# Fitting an antibody to a helix-and-loop site on a Rap1a domain protein

The site on this Rap1a immunity protein domain-containing protein from Aestuariivirga posed a mixed chemical problem. Its helices interspersed polar and aliphatic side chains, while an adjoining loop presented methionine, tryptophan and lysine. A binder had to cover the greasy parts while replacing the hydrogen bonds that polar groups would otherwise make with water.

Target: MIRTSRLLSAALFALAGLAPLPASAGTVTGQQLLSLCTANMWGKGHATEAAECMGYVIGVSDTFNCIESDHGFTWDSGRGVSQPAMVASVVQWLQNHPEALQFEAHRVVGAALQAAFPCK

Starting antibody Fv: VH: EVQLVESGGGLVQPGGSLRLSCVASGFPFRVFNMNWVRQAPGKGLEWLSYINHNGDKIYYADSVKGRFTISRDNAKNSMYLQMNSLRAEDTAVYYCVRISFLLVSSGQFMLFDSWGQGTLVTVSS VL: DIVMTQSPLSLPVTPGEPASISCRSSQSLLSFGFDLLDWYLQKPGQSPQLLIYLASNRASGVPDRFSGSGSGTDFTLKISRVEAEDVGVYYCMQKYSGVTFGQGTRLEIK

Predicted complex (target, then binder):
């Protein structure tokens, strides 16, 4: 019979090797966001990806405004900006700032909304 | 200015292979989704393949599925089409096409907003 | 597969006169109130260029003599007064499920 310590060590290494790397809580990257927001009709599940994109952008956009900043970003949330216009601004911003693909997506949303819909 | 320049076309025998290249400039290629479209001589346009900006979503027309492989190298601002098991009906001008998006309240809509000049592939004995 | 059928396939026109090109799809292209149909022009020796998107919207820089209409399965491109620069092949394109082009309509000056 294999010694209990070797079996425990193999099980621990196997569990550690099979466990996904710890994901940062709430860490969607700019690259992942761009993929969701530019999903197309050829792929199965594109409606799900488009909904995830819109939900992410709207969710982040609700956390800051002209009074309460988020990571130094503000935006004019009270001007009746449509949800699709917010998503379009995020896609356009990423396409003008390709270095931001590696950034946390919530910072991308902050920068994009501030650029497109600045406070007075 | 947006530029797309295809290359790698030429004469090839049936059953042969070719690799097409598209070199992009004037825009940040690595954040744009891309297509290949072809046009047989004196004929209409046929969409062939799509690749998204990071290459993790790829689709093919049924006419080329299993024979053609789209890929991209964002470090080189380049997209490729590997064409295997070529047939006479694959004779065409092959275009590299950039996709832009129009997002409206009910969904996402794409536009084929920039086309290269094309490269000719001739499949003949 | 969605089949796109254009008519006529050849359209000789006298300059200054109107032209009309029909495009029919084998199924409705209507999605959430938008018709997923675009029109392209390929001038002689050039790559295709976008003319009309979502059935009726002119692309940037397209003259107002071009107009698109129709919905569902039946679409029309109209040129109110054909000019010599309008010569080329016109394609409709569906983007409802994948992408399919019509056969093309060659517009020529007679």
């Amino acid at each position: 019979m294999i010694r209990t310590s070797r079996l425990l060590s193999a099980a621990l290494f196997a569990l550690a090797g099979l466990a996904p790397l710890p994901a940062s809580a709430g860490t969607v990257t700019g690259q992942q966001l761009l993929s969701l927001c530019t999903a197309n009709m050829w792929g199965k599940g594109h409606a799900t990806e488009a909904a995830e994109c819109m939900g992410y952008v709207i969710g982040v956009s609700d956390t800051f405004n002209c009074i309460e900043s988020d990571h130094g970003f503000t935006w004019d949330s009270g001007r009746g900006v449509s949800q699709p216009a917010m998503v379009a601004s995020v896609v356009q911003w990423l396409q003008n700032h390709p270095e931001a693909l590696q950034f946390e997506a919530h910072r991308v949303v902050g920068a994009a909304l501030q650029a497109a819909f600045p406070c007075k | 200015e947006v530029q797309l320049v295809e290359s790698g076309g030429g004469l090839v025998q049936p059953g042969g292979s070719l690799r097409l290249s598209c070199v992009a400039s004037g825009f940040p290629f690595r954040v744009f989704n891309m297509n290949w479209v072809r046009q047989a001589p004196g004929k209409g346009l046929e969409w062939l393949s799509y690749i998204n900006h990071n290459g993790d979503k790829i689709y093919y027309a049924d006419s080329v599925k299993g024979r053609f492989t789209i890929s991209r190298d964002n470090a080189k601002n380049s997209m490729y089409l590997q064409m295997n098991s070529l047939r006479a009906e694959d004779t065409a001008v092959y275009y590299c096409v950039r996709i832009s998006f129009l997002l409206v309240s009910s969904g996402q809509f794409m536009l084929f907003d920039s086309w290269g000049q094309g490269t000719l592939v001739t499949v003949s004995s | 597969d969605i089949v796109m059928t254009q008519s006529p396939l050849s359209l000789p026109v006298t300059p200054g006169e109107p032209a009309s090109i029909s495009c029919r799809s084998s199924q409705s292209l209507l999605s959430f109130g938008f018709d997923l149909l675009d029109w392209y022009l390929q001038k002689p020796g050039q790559s295709p260029q976008l003319l009309i998107y979502l059935a009726s919207n002119r692309a940037s820089g397209v003259p107002d003599r071009f107009s698109g209409s129709g919905s569902g399965t039946d679409f029309t491109l109209k040129i109110s007064r054909v000019e010599a620069e309008d010569v080329g092949v016109y394609y409709c394109m569906q983007k409802y499920s994948g992408v399919t082009f019509g056969q093309g309509t060659r517009l020529e000056i007679k």

Structures and binding changes alike came from computational prediction, with nothing measured at the bench. Numbering runs sequentially along each chain, not by an antibody scheme.

In the starting design, the first reference, heavy CDR-H1 lay against target Gln95 and Pro98, and a largely aromatic cluster surrounded target Trp42.

## Design 1: heavy F32Q/H53S

Heavy F32Q/H53S made the modelled interaction far weaker. Heavy Phe32 had rested on target Gln95, while heavy His53 had covered target Gln31 and Leu34 and hydrogen-bonded to Ser35. Removing both rings plausibly cost packing, but the variant had no reliable pose to inspect.

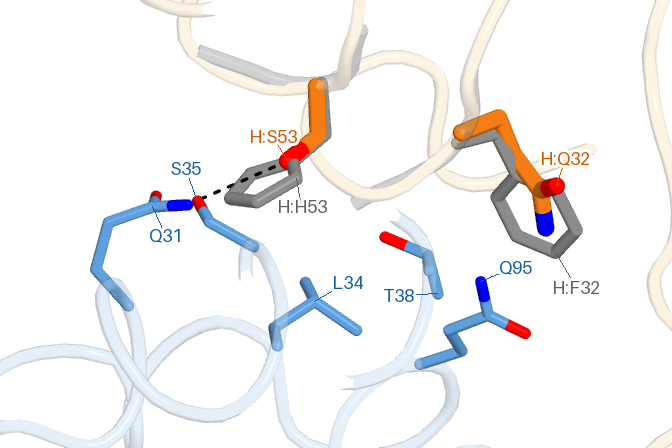
Heavy F32Q/H53S, with old side chains gray, new ones orange, and target residues including Gln31, Ser35 and Gln95 blue. These views use one predicted model apiece and draw its polar contacts as dashes; some don't hold up in repeat predictions, and the text doesn't count them.

## Design 2: heavy V31A/V104L

Heavy V31A/V104L left predicted binding about the same and was not kept. Heavy Ala31 gave up valine's contacts with target Leu34, Pro98 and Leu101 but retained its packing and backbone hydrogen bond with Gln95. Heavy Leu104 only grazed target Pro84, where valine had made no steady contact.

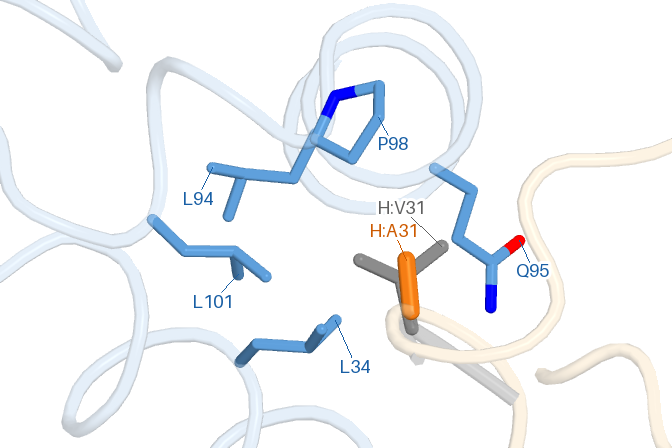
Heavy V31A with target Leu34, Gln95, Pro98 and Leu101.

## Design 3: heavy N33Y

Heavy N33Y gave a far poorer predicted binder. The asparagine had hydrogen-bonded to both the backbone and side chain of target Thr38. The variant could not be placed confidently; tyrosine was probably too bulky to reproduce that close polar fit.

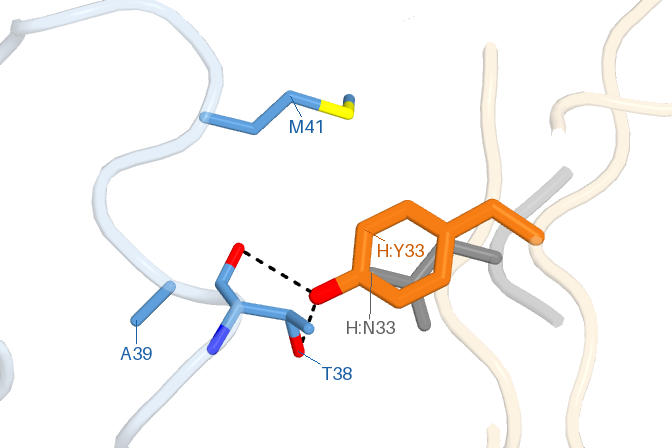
Heavy N33Y with target Thr38, Ala39 and Met41.

## Design 4: heavy Y59W/V104W

With heavy Y59W/V104W, the modelled interaction was essentially unchanged, and the reference stood. Heavy Trp59 in CDR-H2 kept tyrosine's contact with target Trp42 and extended to His46. Heavy Trp104, like the valine, found no consistent partner.

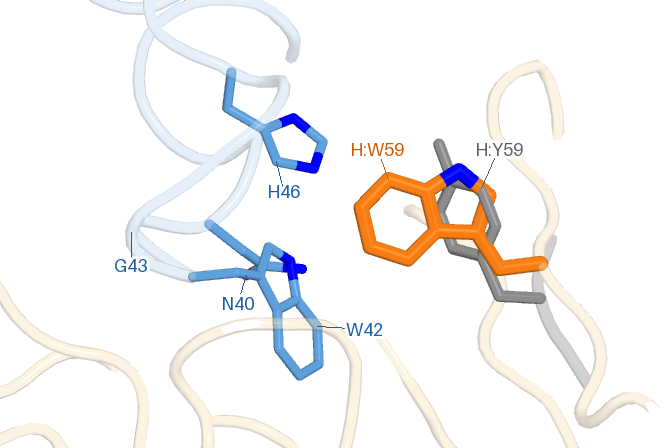
Heavy Y59W with target Trp42 and His46.

## Design 5: heavy F101E/Q108Y

Heavy F101E/Q108Y was predicted to weaken binding greatly. In CDR-H3, Phe101 had leaned on target Thr38, and Gln108 had brushed target Cys37 and Met41. No dependable pose emerged. Burying a carboxylate or crowding the interface with tyrosine could each have been responsible.

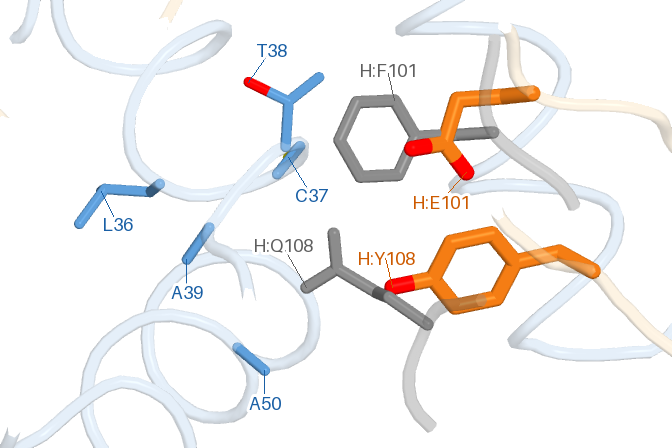
Heavy F101E/Q108Y laid onto the earlier design's pose, with target Cys37, Thr38 and Ala50.

## Design 6: light G98P

Light G98P strengthened the modelled interaction and became the reference. Glycine in CDR-L3 had only skimmed target Met41 and Trp42, whereas proline packed against Trp42. The pose shifted: heavy Tyr50 moved from target Trp42 to Met41, and heavy Gln108 gained a backbone hydrogen bond to target Asn40 and contact with Ala50. Proline rings pair well with aromatic faces, and this one may also have stiffened the loop.

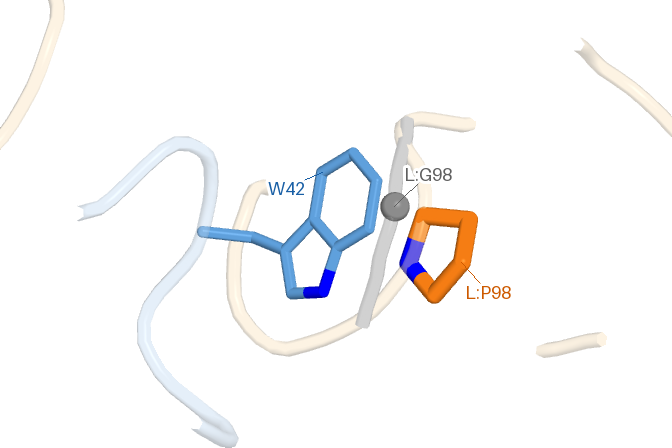
Light G98P with target Trp42.

## Design 7: heavy F101L/F109Y

Heavy F101L/F109Y produced a much poorer predicted binder, without a trustworthy pose. Heavy Phe101 had contacted target Thr38, while heavy Phe109 had no stable target contact. That made loss of the flat ring at 101 the likelier cause, although the mutations were not separated.

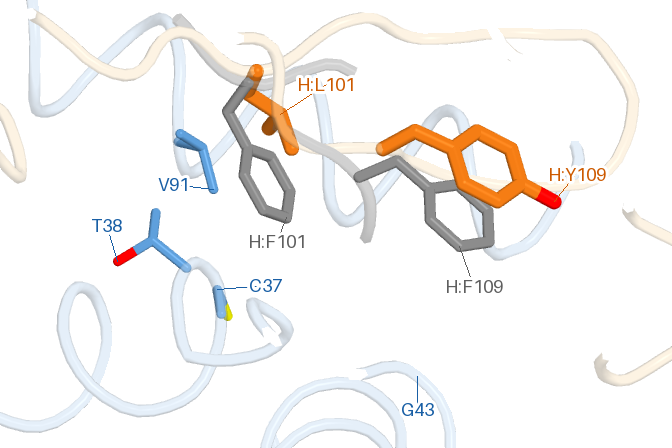
Heavy F101L/F109Y with target Cys37, Thr38, Gly43 and Val91.

## Design 8: heavy S105R and light K95Q

Combining heavy S105R with light K95Q weakened predicted binding. Heavy Arg105 grazed target Pro84, as serine had, and also Met54. Light Gln95 preserved the main-chain hydrogen bond to target Gly43. These nearly unchanged contacts did not explain the loss.

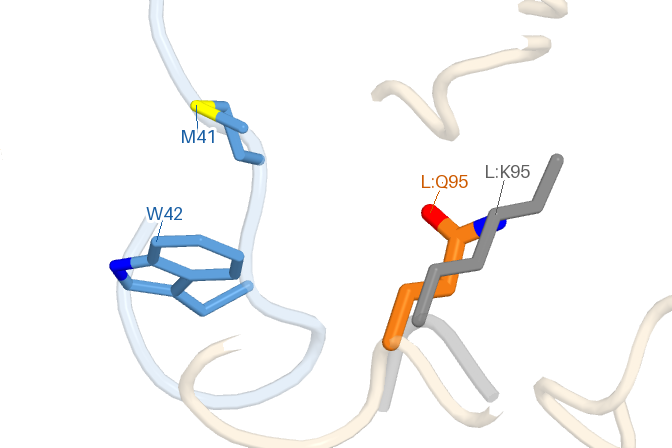
Light K95Q with target Met41 and Trp42.

## Design 9: heavy V104L and light S97G

Heavy V104L with light S97G made a better predicted binder, and both were carried forward. Before and after, heavy residue 104 scarcely reached target Pro84, and light residue 97 only brushed target Trp42. Light Tyr96 even lost a main-chain hydrogen bond to target Lys44. The contacts offered no explanation, though glycine may have eased the turn beside light Pro98.

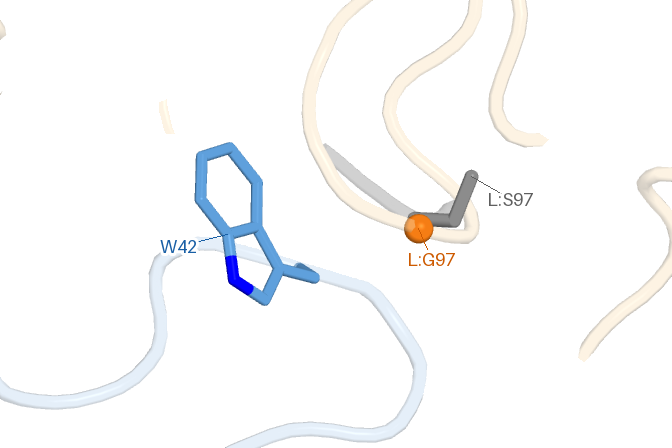
Light S97G with target Trp42.

## Design 10: heavy V31A

Heavy V31A alone made no appreciable difference to predicted binding, so the reference kept valine. Alanine again held target Gln95 while releasing Leu34, Pro98 and Leu101, and light Tyr96 regained its bond to target Lys44. Valine's extra packing appeared dispensable.

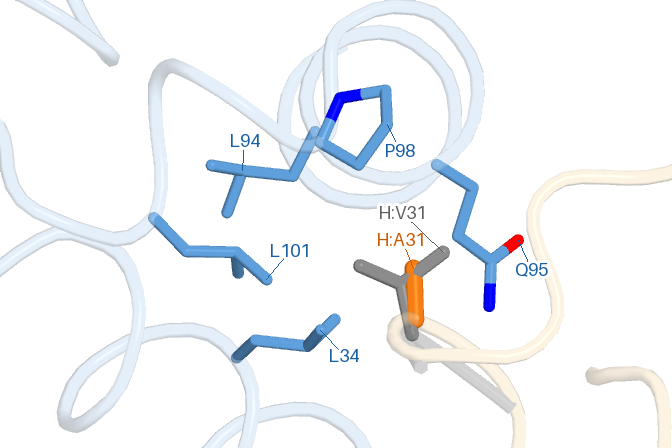
Heavy V31A with target Leu34, Gln95, Pro98 and Leu101.

## Design 11: light G97Y

After light G97Y, the modelled interaction became far weaker. Glycine had sat at the edge of target Trp42, and with tyrosine the complex could not be modelled reliably. Since both serine and glycine had been accommodated, this position probably lacked room for a large ring.

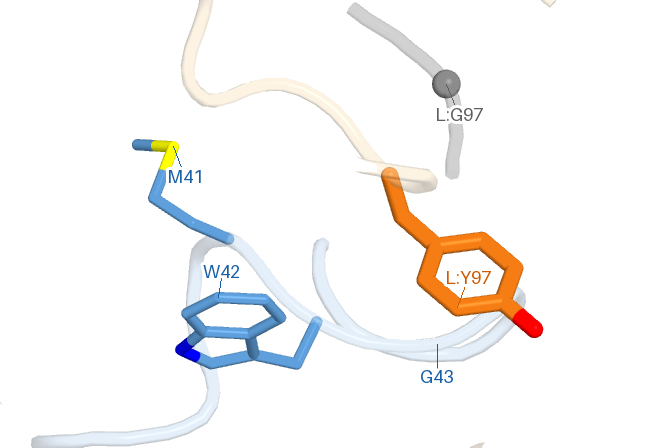
Light G97Y with target Met41, Trp42 and Gly43.

## Design 12: heavy F32W and light F32D

Heavy F32W with light F32D was predicted to strengthen binding, giving a new reference. Heavy Trp32 kept an aromatic face against target Gln95. In CDR-L1, where phenylalanine had lacked a steady partner, light Asp32 formed a salt bridge with target Lys44. Elsewhere, heavy Gln108 gained a hydrogen bond to the target Leu36 backbone, while heavy His53 lost one to the target Ser35 backbone. The charge pair was an attractive explanation, but neither mutation was tested alone.

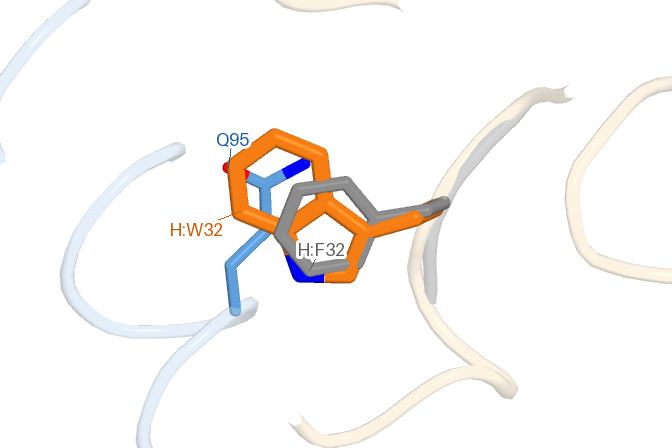
Heavy F32W with target Gln95.

## Design 13: heavy W32N/N52Y

Heavy W32N/N52Y sharply weakened the modelled interaction. Heavy Asn32 hardly reached target Gln95, against which tryptophan had packed. Heavy Tyr52 settled on target Ser35 and Ala39, where asparagine had only skimmed Ser35, but heavy Gln108 lost its bond to target Leu36 and its packing against Asn40. The added contact apparently could not offset the losses.

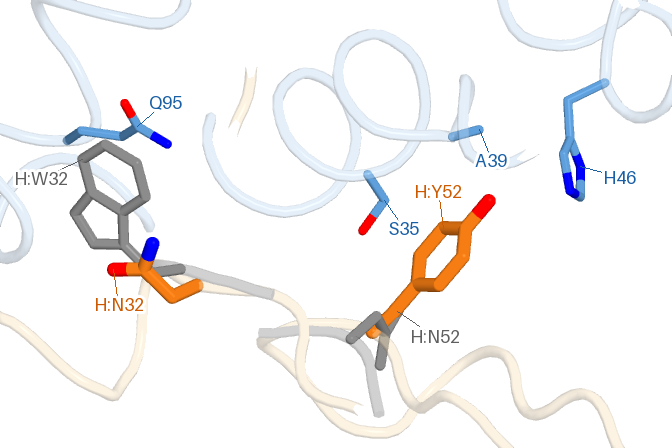
Heavy W32N/N52Y with target Ser35, Ala39 and Gln95.

## Design 14: heavy R30P/W32N

Heavy R30P/W32N was a poorer predicted binder than the reference. Heavy Arg30 had lain against target Pro98 and hydrogen-bonded to its backbone; proline, which has no donor, merely grazed target Leu101. Heavy Asn32 again made little contact with target Gln95. Hydrogen bonds from heavy Val31 to target Gln95 and heavy Asn33 to the target Thr38 side chain also disappeared, suggesting that CDR-H1 had loosened.

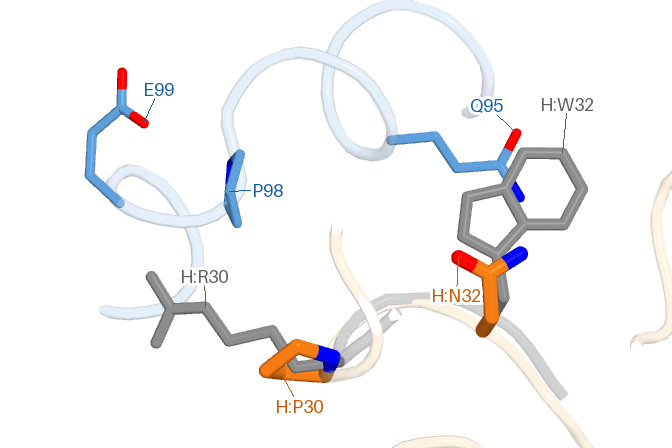
Heavy R30P/W32N with target Gln95, Pro98 and Glu99.

## Design 15: heavy V31A/F101Y

With heavy V31A/F101Y, the modelled interaction got stronger, and both mutations were kept. Heavy Phe101 had packed against target Thr38 and Asn40; tyrosine stayed on Thr38 and hydrogen-bonded to the backbones of both. Heavy Ala31 again retained only target Gln95. Because V31A alone had been neutral in an earlier reference, the new hydroxyl was the likely source of the gain.

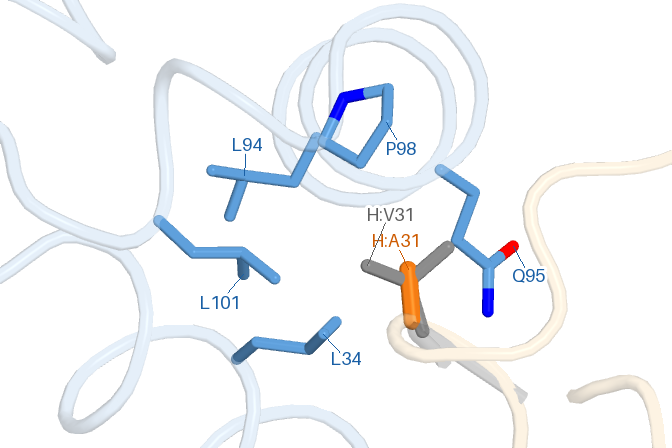
Heavy V31A with target Leu34, Gln95, Pro98 and Leu101.

## Heavy V31A/F32W/F101Y/V104L with light F32D/S97G/G98P

Design 15, carrying these mutations, was the best overall: a far better predicted binder than the start, with a confidently modelled interface.

Final sequence: VH: EVQLVESGGGLVQPGGSLRLSCVASGFPFRAWNMNWVRQAPGKGLEWLSYINHNGDKIYYADSVKGRFTISRDNAKNSMYLQMNSLRAEDTAVYYCVRISYLLLSSGQFMLFDSWGQGTLVTVSS VL: DIVMTQSPLSLPVTPGEPASISCRSSQSLLSDGFDLLDWYLQKPGQSPQLLIYLASNRASGVPDRFSGSGSGTDFTLKISRVEAEDVGVYYCMQKYGPVTFGQGTRLEIK

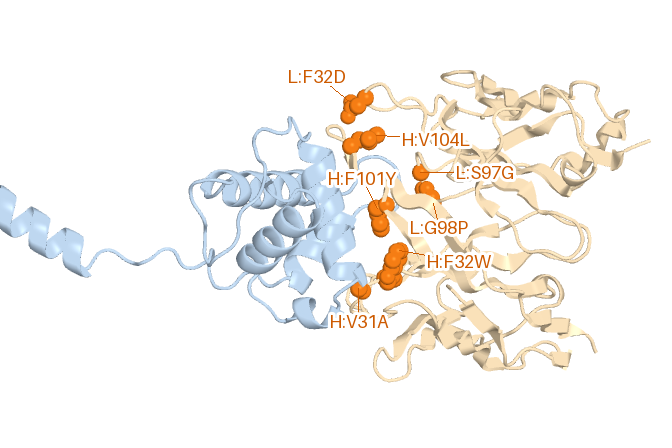
The final complex, with the target pale blue, the binder pale orange and side chains that differ from the start as orange spheres.

## What the target wants from a binder

Around target Thr38, the predictions favored precisely placed polar groups: the compact amide of heavy Asn33 and an aromatic ring with a hydroxyl at heavy 101. Nearby, heavy Gln108 ended up hydrogen-bonded to the backbones of target Leu36, Cys37, Ala39 and Asn40.

Along the helices, they favored designs with an aromatic at heavy 32 against target Gln95, heavy Arg30 at target Pro98, and heavy His53 at target Ser35, although these positions changed only in pairs. Heavy Leu103 covered target Val87, Ala88 and Val91.

At the loop, they favored light Pro98 against target Trp42, a small residue at light 97, and probably a carboxylate at light 32 facing target Lys44. Heavy Trp47, Tyr50 and Tyr59 supplied aromatic surface around target Met41 and Trp42.

The clearest things to avoid were bulky rings at heavy 33 and light 97. Every design lacking an aromatic at heavy 32 or 101 was also a poorer predicted binder, though each carried a second mutation. Extra hydrophobic bulk at heavy 31, 59 or 104 showed no clear predicted benefit of its own.